The target is a TlpA family protein disulfide reductase from an Acidimicrobiia bacterium.

Target sequence: MIPKLSALLVGLALIATSCGADSADPTVAPATTTAVTDAAPTTTGTASTSGPKLRGEPAPELEFTYFSDESPGSLADFAGTPVVLNFWASWCPACIAEMPDFQAVNAALGGQVQFVGVAIQDQRELSNSLAAETGVEYTLVEDLDGSTYQSIGGFAMPTTLFINELGEIVEQHNGTLFAEELESKIRELLLTG

Starting minibinder: MSKEEFKQLLKEMNPGSAEKLKELIREAEEEGDPDKVLMLAWVLMGNVMQYDPKNAEKAKKAFKKKARRWLKKEGISPEIRKIVEIYLKN

Co-folded model of the target and the binder:
């Protein structure tokens, strides 16, 4: 008997949303507030002493709207922290399939990197509902008309940008990234060590 | 189709995949496998949205029509039902 497609992949994606991560470290997701720690960690002062692991191309503005309160924002809101920016859509099964893996890596990295999911050319309520099913807890924003995605030359979904703490794009990856490859790329491109 | 095969299919999607996806959907329909039909139809719609946007509205309409028909079948997993129902609501 051929295993059901949903049981294998969609079930896996949904299961990973609920069980895999358990969002086991909510402190990681809320670390966005600690992102304001420009102050506190002071250790942020540390970042100024060593600079980013790799240099890249300065990113364009990358404007968007936050899911949480519909306020406008941009990549600059995350300055000082490495960013994994993931372009996705509800109409993109490959995107949905990888999002639980993004959450698992987000949880494992404990706030060392800011994860941001950018929903493109989508209905807010639809994308919000589907994102909830994946279990992602990182920041979600929207690029309703797709202009931000176009500004980076987006042509294949999903697309993931690896951005250093200076706002430079170190690498653009087109296509799916599951947990092992995603974590390896983050460590190689964005993290010391 | 195994989990690993499905993940590989998603990694291999390209502008030419629509015809293969249509054949896979017909095969799933003949097997009477509603989960597979719904998942592949969703993948087909996404392929059209990404690589053939002039047909995006037709693809969305076609997906919704197929989804409404196949959600009536027995044996749909809860995860697939929830995803498709969220999509149909919007």
């Amino acid at each position: 008997m051929i295993p059901k497609l949903s049981a294998l992949l969609v079930g896996l994606a949904l299961i990973a949303t609920s069980c895999g991560a358990d969002s086991a470290d909510p402190t990681v997701a809320p670390a966005t507030t600690t992102a304001v720690t420009d102050a506190a960690p002071t250790t942020t002062g540390t970042a100024s002493t060593s600079g980013p692991k790799l240099r890249g191309e300065p990113a364009p503005e990358l404007e968007f709207t936050y899911f949480s309160d519909e306020s406008p924002g941009s990549l600059a809101d995350f300055a000082g922290t490495p960013v994994v920016l993931n372009f996705w859509a509800s109409w993109c099964p490959a995107c949905i399939a990888e999002m639980p893996d993004f959450q698992a890596v987000n949880a494992a990295l404990g706030g060392q990197v800011q994860f941001v999911g950018v929903a493109i050319q989508d209905q807010r309520e639809l994308s919000n509902s589907l994102a909830a099913e994946t279990g992602v807890e990182y920041t979600l924003v929207e690029d309703l008309d797709g202009s931000t995605y176009q500004s980076i030359g987006g042509f294949a979904m999903p697309t993931t940008l690896f951005i250093n703490e200076l706002g430079e794009i170190v690498e653009q990856h087109n296509g799916t990234l599951f947990a092992e490859e995603l974590e390896s790329k983050i460590r190689e491109l964005l993290l010391t060590g | 189709m195994s989990k690993e095969e499905f993940k590989q299919l998603l990694k291999e999607m390209n502008p030419g995949s629509a015809e293969k996806l249509k054949e896979l959907i017909r095969e799933a329909e003949e097997e009477g496998d509603p989960d597979k039909v719904l998942m592949l139809a969703w993948v087909l719609m996404g392929n059209v949205m990404q690589y053939d946007p002039k047909n995006a509205e037709k693809a969305k309409k076609a997906f919704k029509k197929k989804a409404r028909r196949w959600l009536k079948k027995e044996g749909i997993s809860p995860e697939i039902r929830k995803i498709v129902e969220i999509y149909l609501k919007n």

All structures and effects on binding described here were computed rather than measured.

## Round 1: K82R+N90Q

The binder's Lys82, in helix 5, formed a salt bridge with target Glu133, and its terminal Asn90 rested on target Leu126. The K82R+N90Q variant was predicted to bind far more avidly than the starting design, and became the running best. Both positions kept their partners, but the binder resettled, with Gln50 and Tyr87 gaining hydrogen bonds to the backbone of target Met157 and Ser90, respectively. The longer side chains may have allowed this fit, though neither was tested alone.

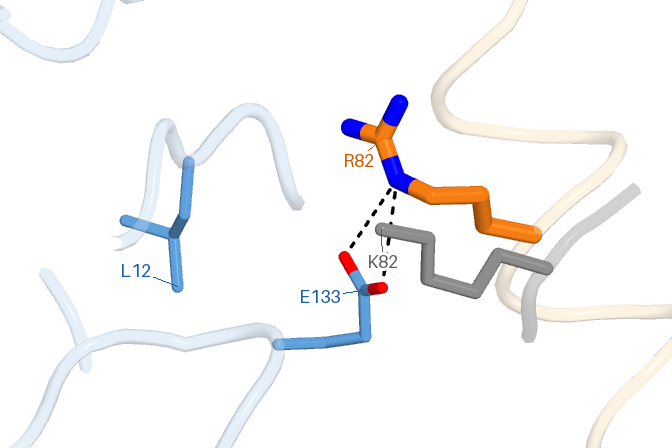
K82R near target Leu12 and Glu133, with the old side chain gray, the new one orange and target residues blue. Dashes in these pictures mark polar contacts in a single prediction; the text goes by what most predictions agree on, which may be fewer bonds.

## Round 2: G46A

Gly46, in the binder's helix 3, only grazed target Trp91 and Pro93. G46A rendered the modelled binder much less potent. Alanine pressed on both residues, while the hydrogen bonds from binder Gln50 and Tyr87 disappeared. Even a methyl group probably kept the helix from sitting close enough.

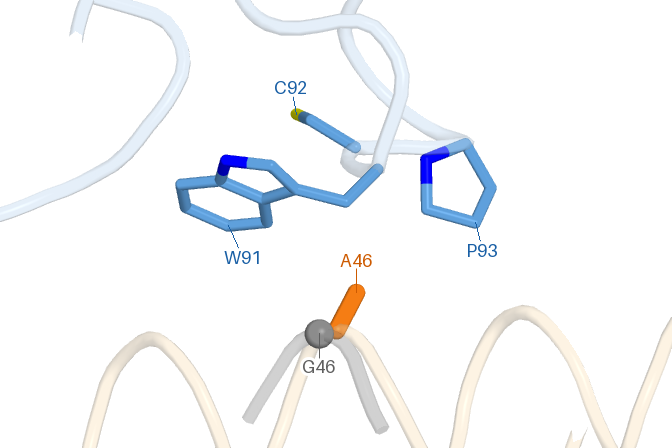
G46A beside target Trp91, Cys92 and Pro93.

## Round 3: I80L

Binder Ile80, in helix 5, lay against target Leu8. For the I80L variant, predicted affinity fell sharply relative to the running best. Leucine found no lasting partner, suggesting that side-chain shape mattered here as well as hydrophobicity.

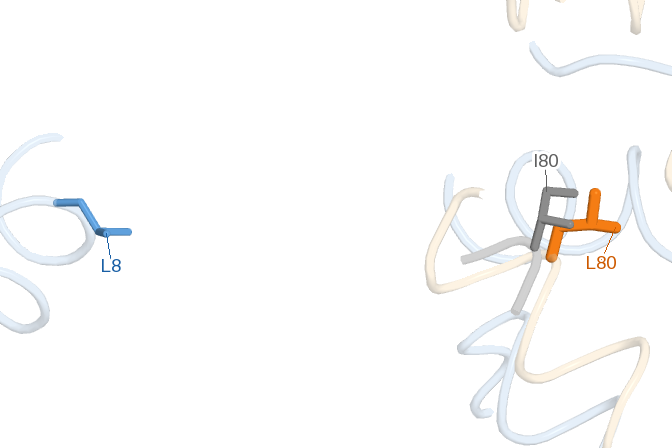
I80L with target Leu8.

## Round 4: Q50W

Binder Gln50, in helix 3, touched target Ala156 and Met157 and hydrogen-bonded to the latter's backbone. Following Q50W, the binder was expected to bind much less tightly. Tryptophan lay instead against target Trp91, Ile120 and Tyr149, and binder Lys11 left target Phe178. The bulky ring apparently displaced the binder and could not make up for the lost hydrogen bond.

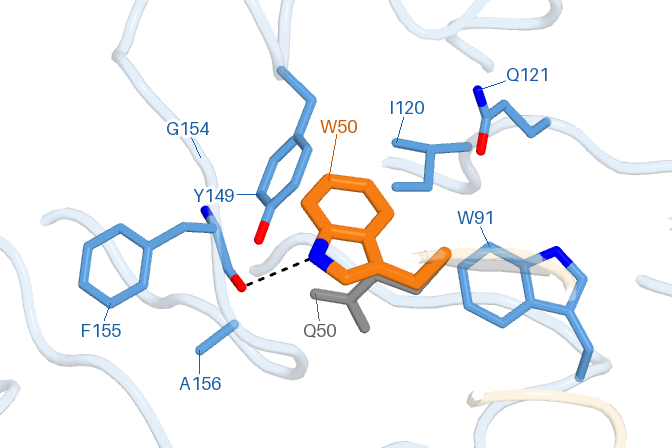
Q50W among target residues including Trp91, Ile120 and Tyr149, with the old binder superimposed on the new pose.

## Round 5: S77L

Ser77, in a binder loop, had no persistent contact with the target in the running best. The S77L variant was predicted to bind far less avidly. Leucine made no contact either, yet binder Lys7 and Leu10 slipped off target Phe178 and Ala94. The effect was presumably indirect, perhaps through a change in the loop leading into helix 5.

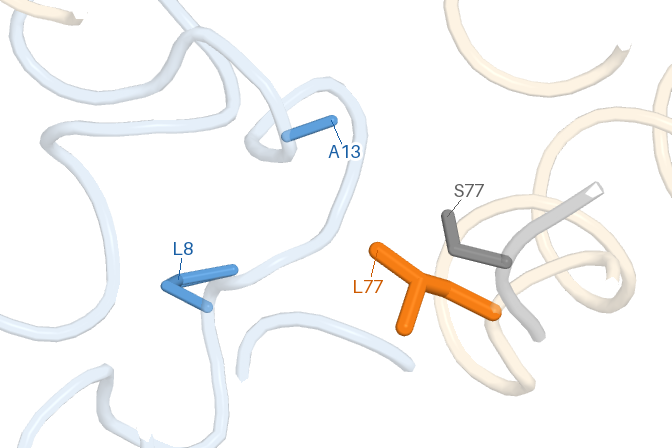
S77L with target Leu8 and Ala13.

## Round 6: K7I

Lys7, in the binder's helix 1, formed a salt bridge with target Asp101 and leaned on target Phe178. K7I made the binder less potent in the prediction. Isoleucine kept the Phe178 contact but could not pair with the aspartate, and binder Gln50 lost its hydrogen bond. Lysine probably suited this spot because it offered both a hydrocarbon stem and a charged tip.

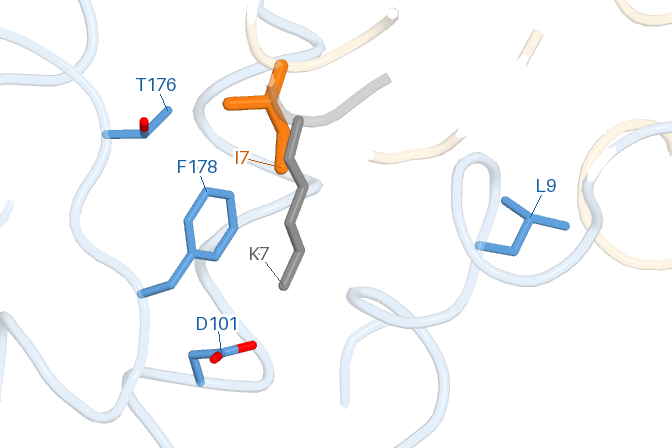
K7I near target Asp101, Thr176 and Phe178.

## Round 7: Y87W+Q90F

Binder Tyr87, in helix 5, hydrogen-bonded to the backbone of target Ser90 and touched target Leu126 and Leu130, while binder Gln90 rested on Leu126. For the Y87W+Q90F variant, computed affinity stayed about level, and the running best was retained. Tryptophan preserved the hydrogen bond and added target Trp91, and phenylalanine reached target Glu125. Helix 1, however, lost contacts with target Ala94 and Phe178, which may have cancelled the gains.

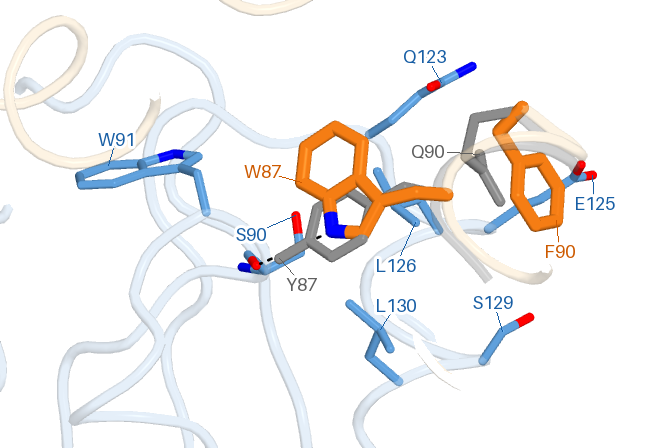
Y87W+Q90F near target Ser90, Trp91, Glu125, Leu126 and Leu130, with the old binder superimposed on the new pose.

## Round 8: E79K

Binder Glu79, in helix 5, lay against target Leu8. Following E79K, the binder was expected to bind more tightly, and the mutation was carried forward. Lysine merely brushed target Pro100 and Glu133. With no salt bridge evident, a plausible reason was longer-range attraction to acidic Glu133 in place of repulsion.

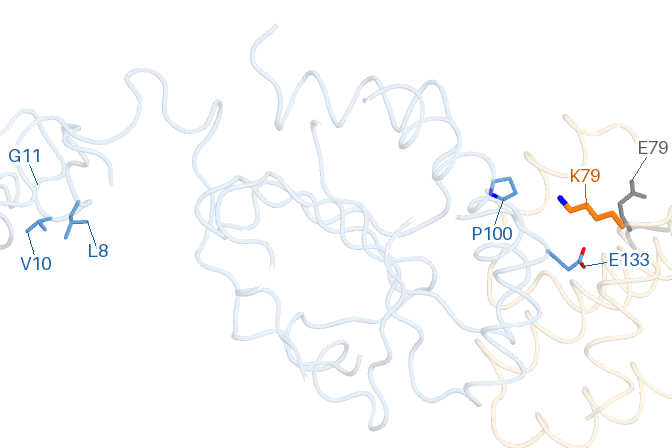
E79K with target Leu8, Pro100 and Glu133.

## Round 9: I25V+R69K

Ile25 and Arg69, in the binder's helices 2 and 4, had no regular partners on the target. The I25V+R69K variant was predicted to bind more avidly and became the running best. The binder's placement changed, but neither new residue engaged the target, so the contacts did not explain the gain or show which mutation mattered.

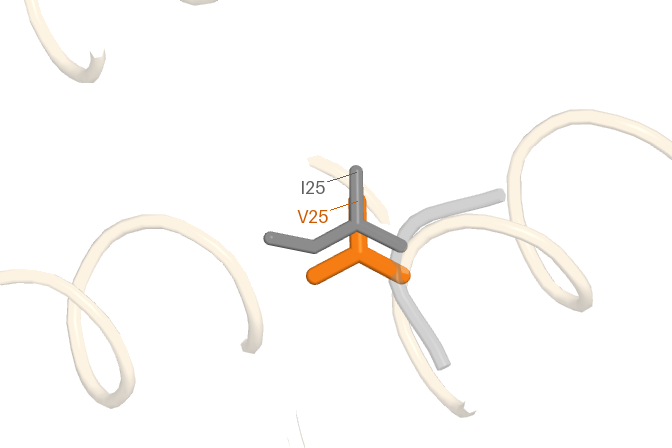
I25V, with no target residue close enough to be drawn.

## Round 10: S2T

Ser2, at the binder's N-terminus, made no consistent contact with the target. S2T rendered the modelled binder less potent. Threonine also stayed clear of the target, leaving no evident explanation for the decline.

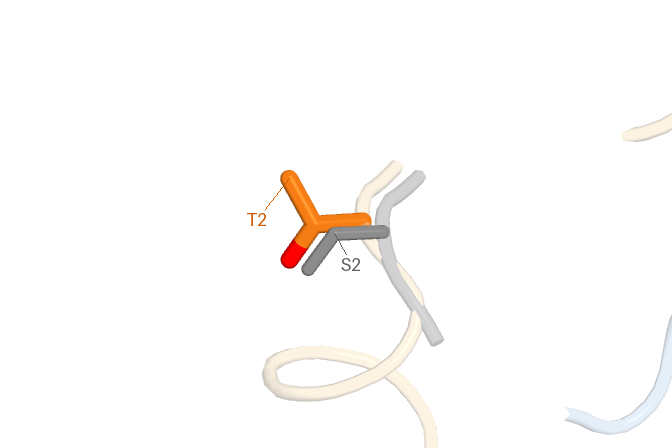
S2T, with the old binder superimposed on the new pose and no target residue close enough to be drawn.

## Round 11: L40V+K79E

Binder Leu40, in helix 3, did not engage the target, and Lys79 lightly touched target Glu133. For the L40V+K79E variant, predicted affinity fell steeply. Valine made no contact, glutamate remained near Glu133, and binder Met45 and Lys60 lost their hold on target Trp91. Renewed charge repulsion would fit round 8, although L40V may also have contributed.

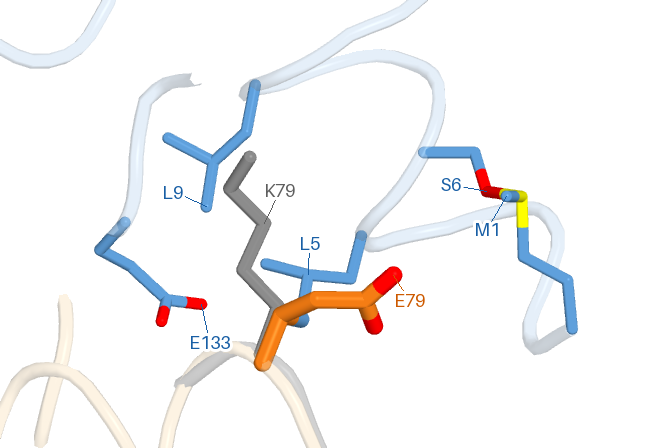
K79E with target Leu5, Leu9 and Glu133, with the old binder superimposed on the new pose.

## Round 12: M45W+K64I

Binder Met45, in helix 3, rested on target Trp91, which binder Lys64, in helix 4, only skimmed. Following M45W+K64I, the binder was expected to bind far less tightly. The new tryptophan still met Trp91, but isoleucine did not, and binder Lys60 and Tyr87 came away from it. Crowding around the target's ring was one possible cause, though the two mutations were not separated.

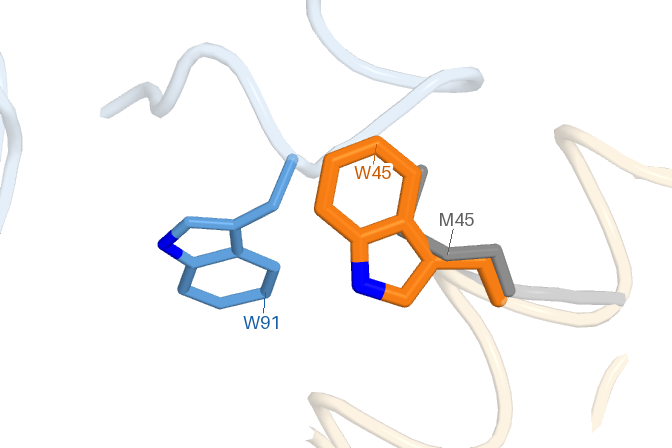
M45W beside target Trp91, with the old binder superimposed on the new pose.

## Round 13: Y87I

By now, binder Tyr87 touched target Ser90, Trp91 and Leu130 and still hydrogen-bonded to the Ser90 backbone. The Y87I variant was predicted to bind much less avidly. Isoleucine scarcely reached target Leu126 and Leu130, the hydrogen bond vanished, and binder Met45 and Lys60 left Trp91. Together with round 7, this suggested a need for a long aromatic side chain that could donate a hydrogen bond.

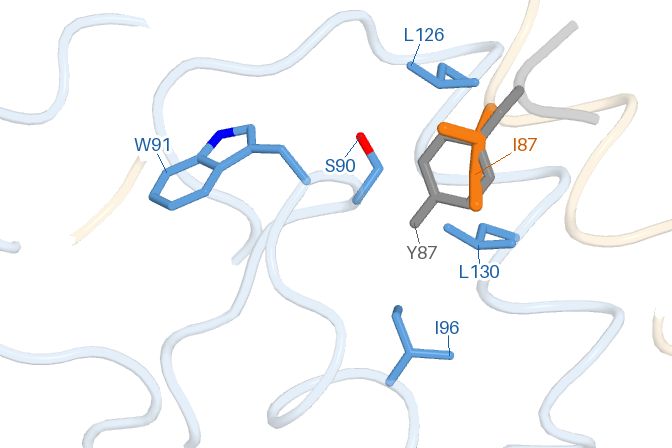
Y87I among target Ser90, Trp91, Leu126 and Leu130.

## Round 14: V43R

Binder Val43, in helix 3, made glancing contact with target Pro93. V43R left the binder far less potent in the prediction. Arginine only brushed target Pro93 and Met157, while binder Lys7 and Lys11 lost their salt bridges to target Asp101 and Glu181. A long, charged residue on this nonpolar patch probably forced a fit that pulled helix 1 away.

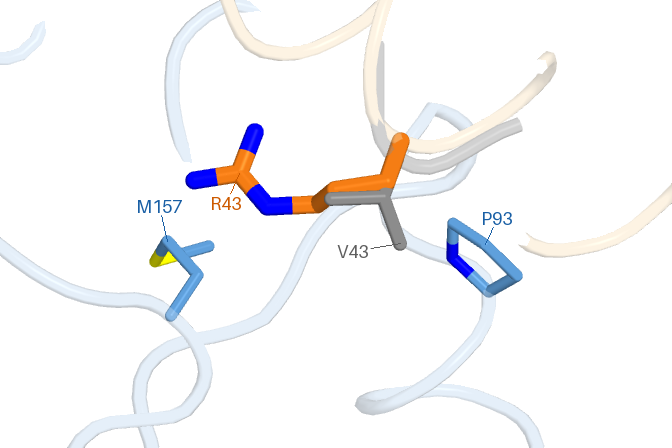
V43R near target Pro93 and Met157, with the old binder superimposed on the new pose.

## Round 15: K79N

Binder Lys79 sat at the edge of contact with target Glu133. For the K79N variant, computed affinity dropped sharply. Asparagine met target Ala13 instead, and binder Met45, Lys60 and Tyr87 all lost contact with target Trp91. Since even a neutral replacement fared poorly, lysine's charge or reach seemed to matter in its own right.

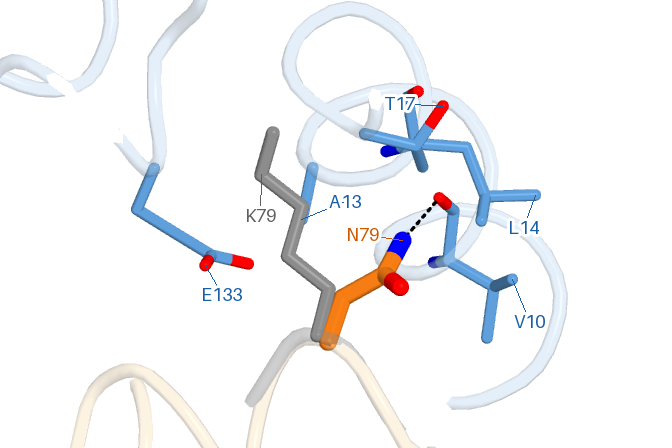
K79N with target Ala13, Leu14 and Glu133.

## Round 16: N47H+K79E

Binder Asn47, in helix 3, had no stable partner on the target, while Lys79 grazed target Glu133. Following N47H+K79E, the binder was expected to bind much less tightly. Neither new residue held on to the target, and the same contacts with target Trp91 were lost. This again fitted a preference for lysine at position 79, but histidine's share remained unknown.

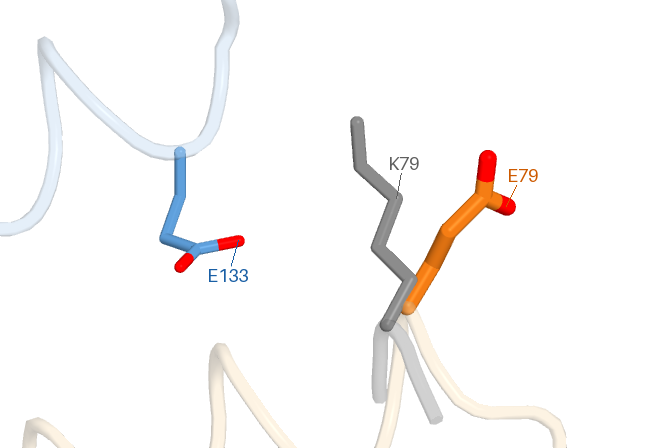
K79E with target Glu133.

The overall best design came from round 9. It carried I25V, R69K, E79K, K82R and N90Q, and was predicted to bind far more strongly than the starting design.

Final sequence: MSKEEFKQLLKEMNPGSAEKLKELVREAEEEGDPDKVLMLAWVLMGNVMQYDPKNAEKAKKAFKKKARKWLKKEGISPKIRRIVEIYLKQ

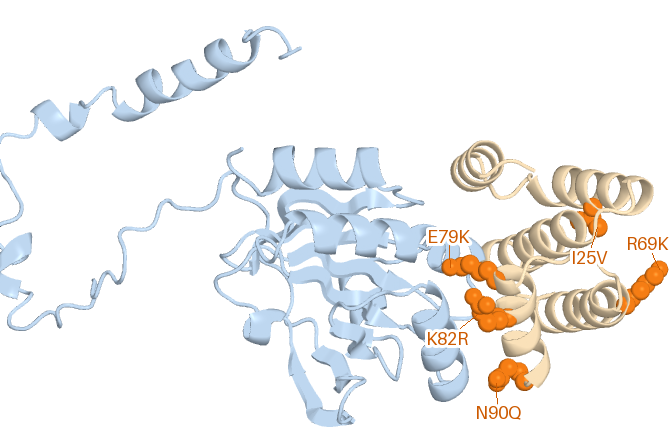
The final complex, with the target pale blue, the binder pale orange and side chains that differ from the start as orange spheres.

The predictions favored a close fit around target Trp91 and Pro93, with binder Met45, Met49 and Lys60 against the tryptophan, Trp42 on the proline, glycine at position 46 and a small nonpolar residue at 43. They also favored hydrogen bonds to the target's backbone, from binder Gln50 to Met157 and from an aromatic donor at binder position 87 to Ser90. Binder Ile86 and Gln90 covered the neighboring target Leu130 and Leu126.

Positive side chains were favored opposite the target's acidic residues: binder Lys7 at Asp101, Lys11 at Glu181, and Arg82, with Lys79 nearby, at Glu133. Binder Lys7, Leu10 and Lys11 also supplied hydrocarbon surface for target Phe178.

The predictions argued against added bulk at binder positions 43, 46 and 50, a short aliphatic residue at 87, loss of positive charge at 7 or 79, and leucine at 77 or 80. Extra local contact was no help when it came at the cost of the hydrogen bonds and salt bridges that appeared to hold the whole binder in place.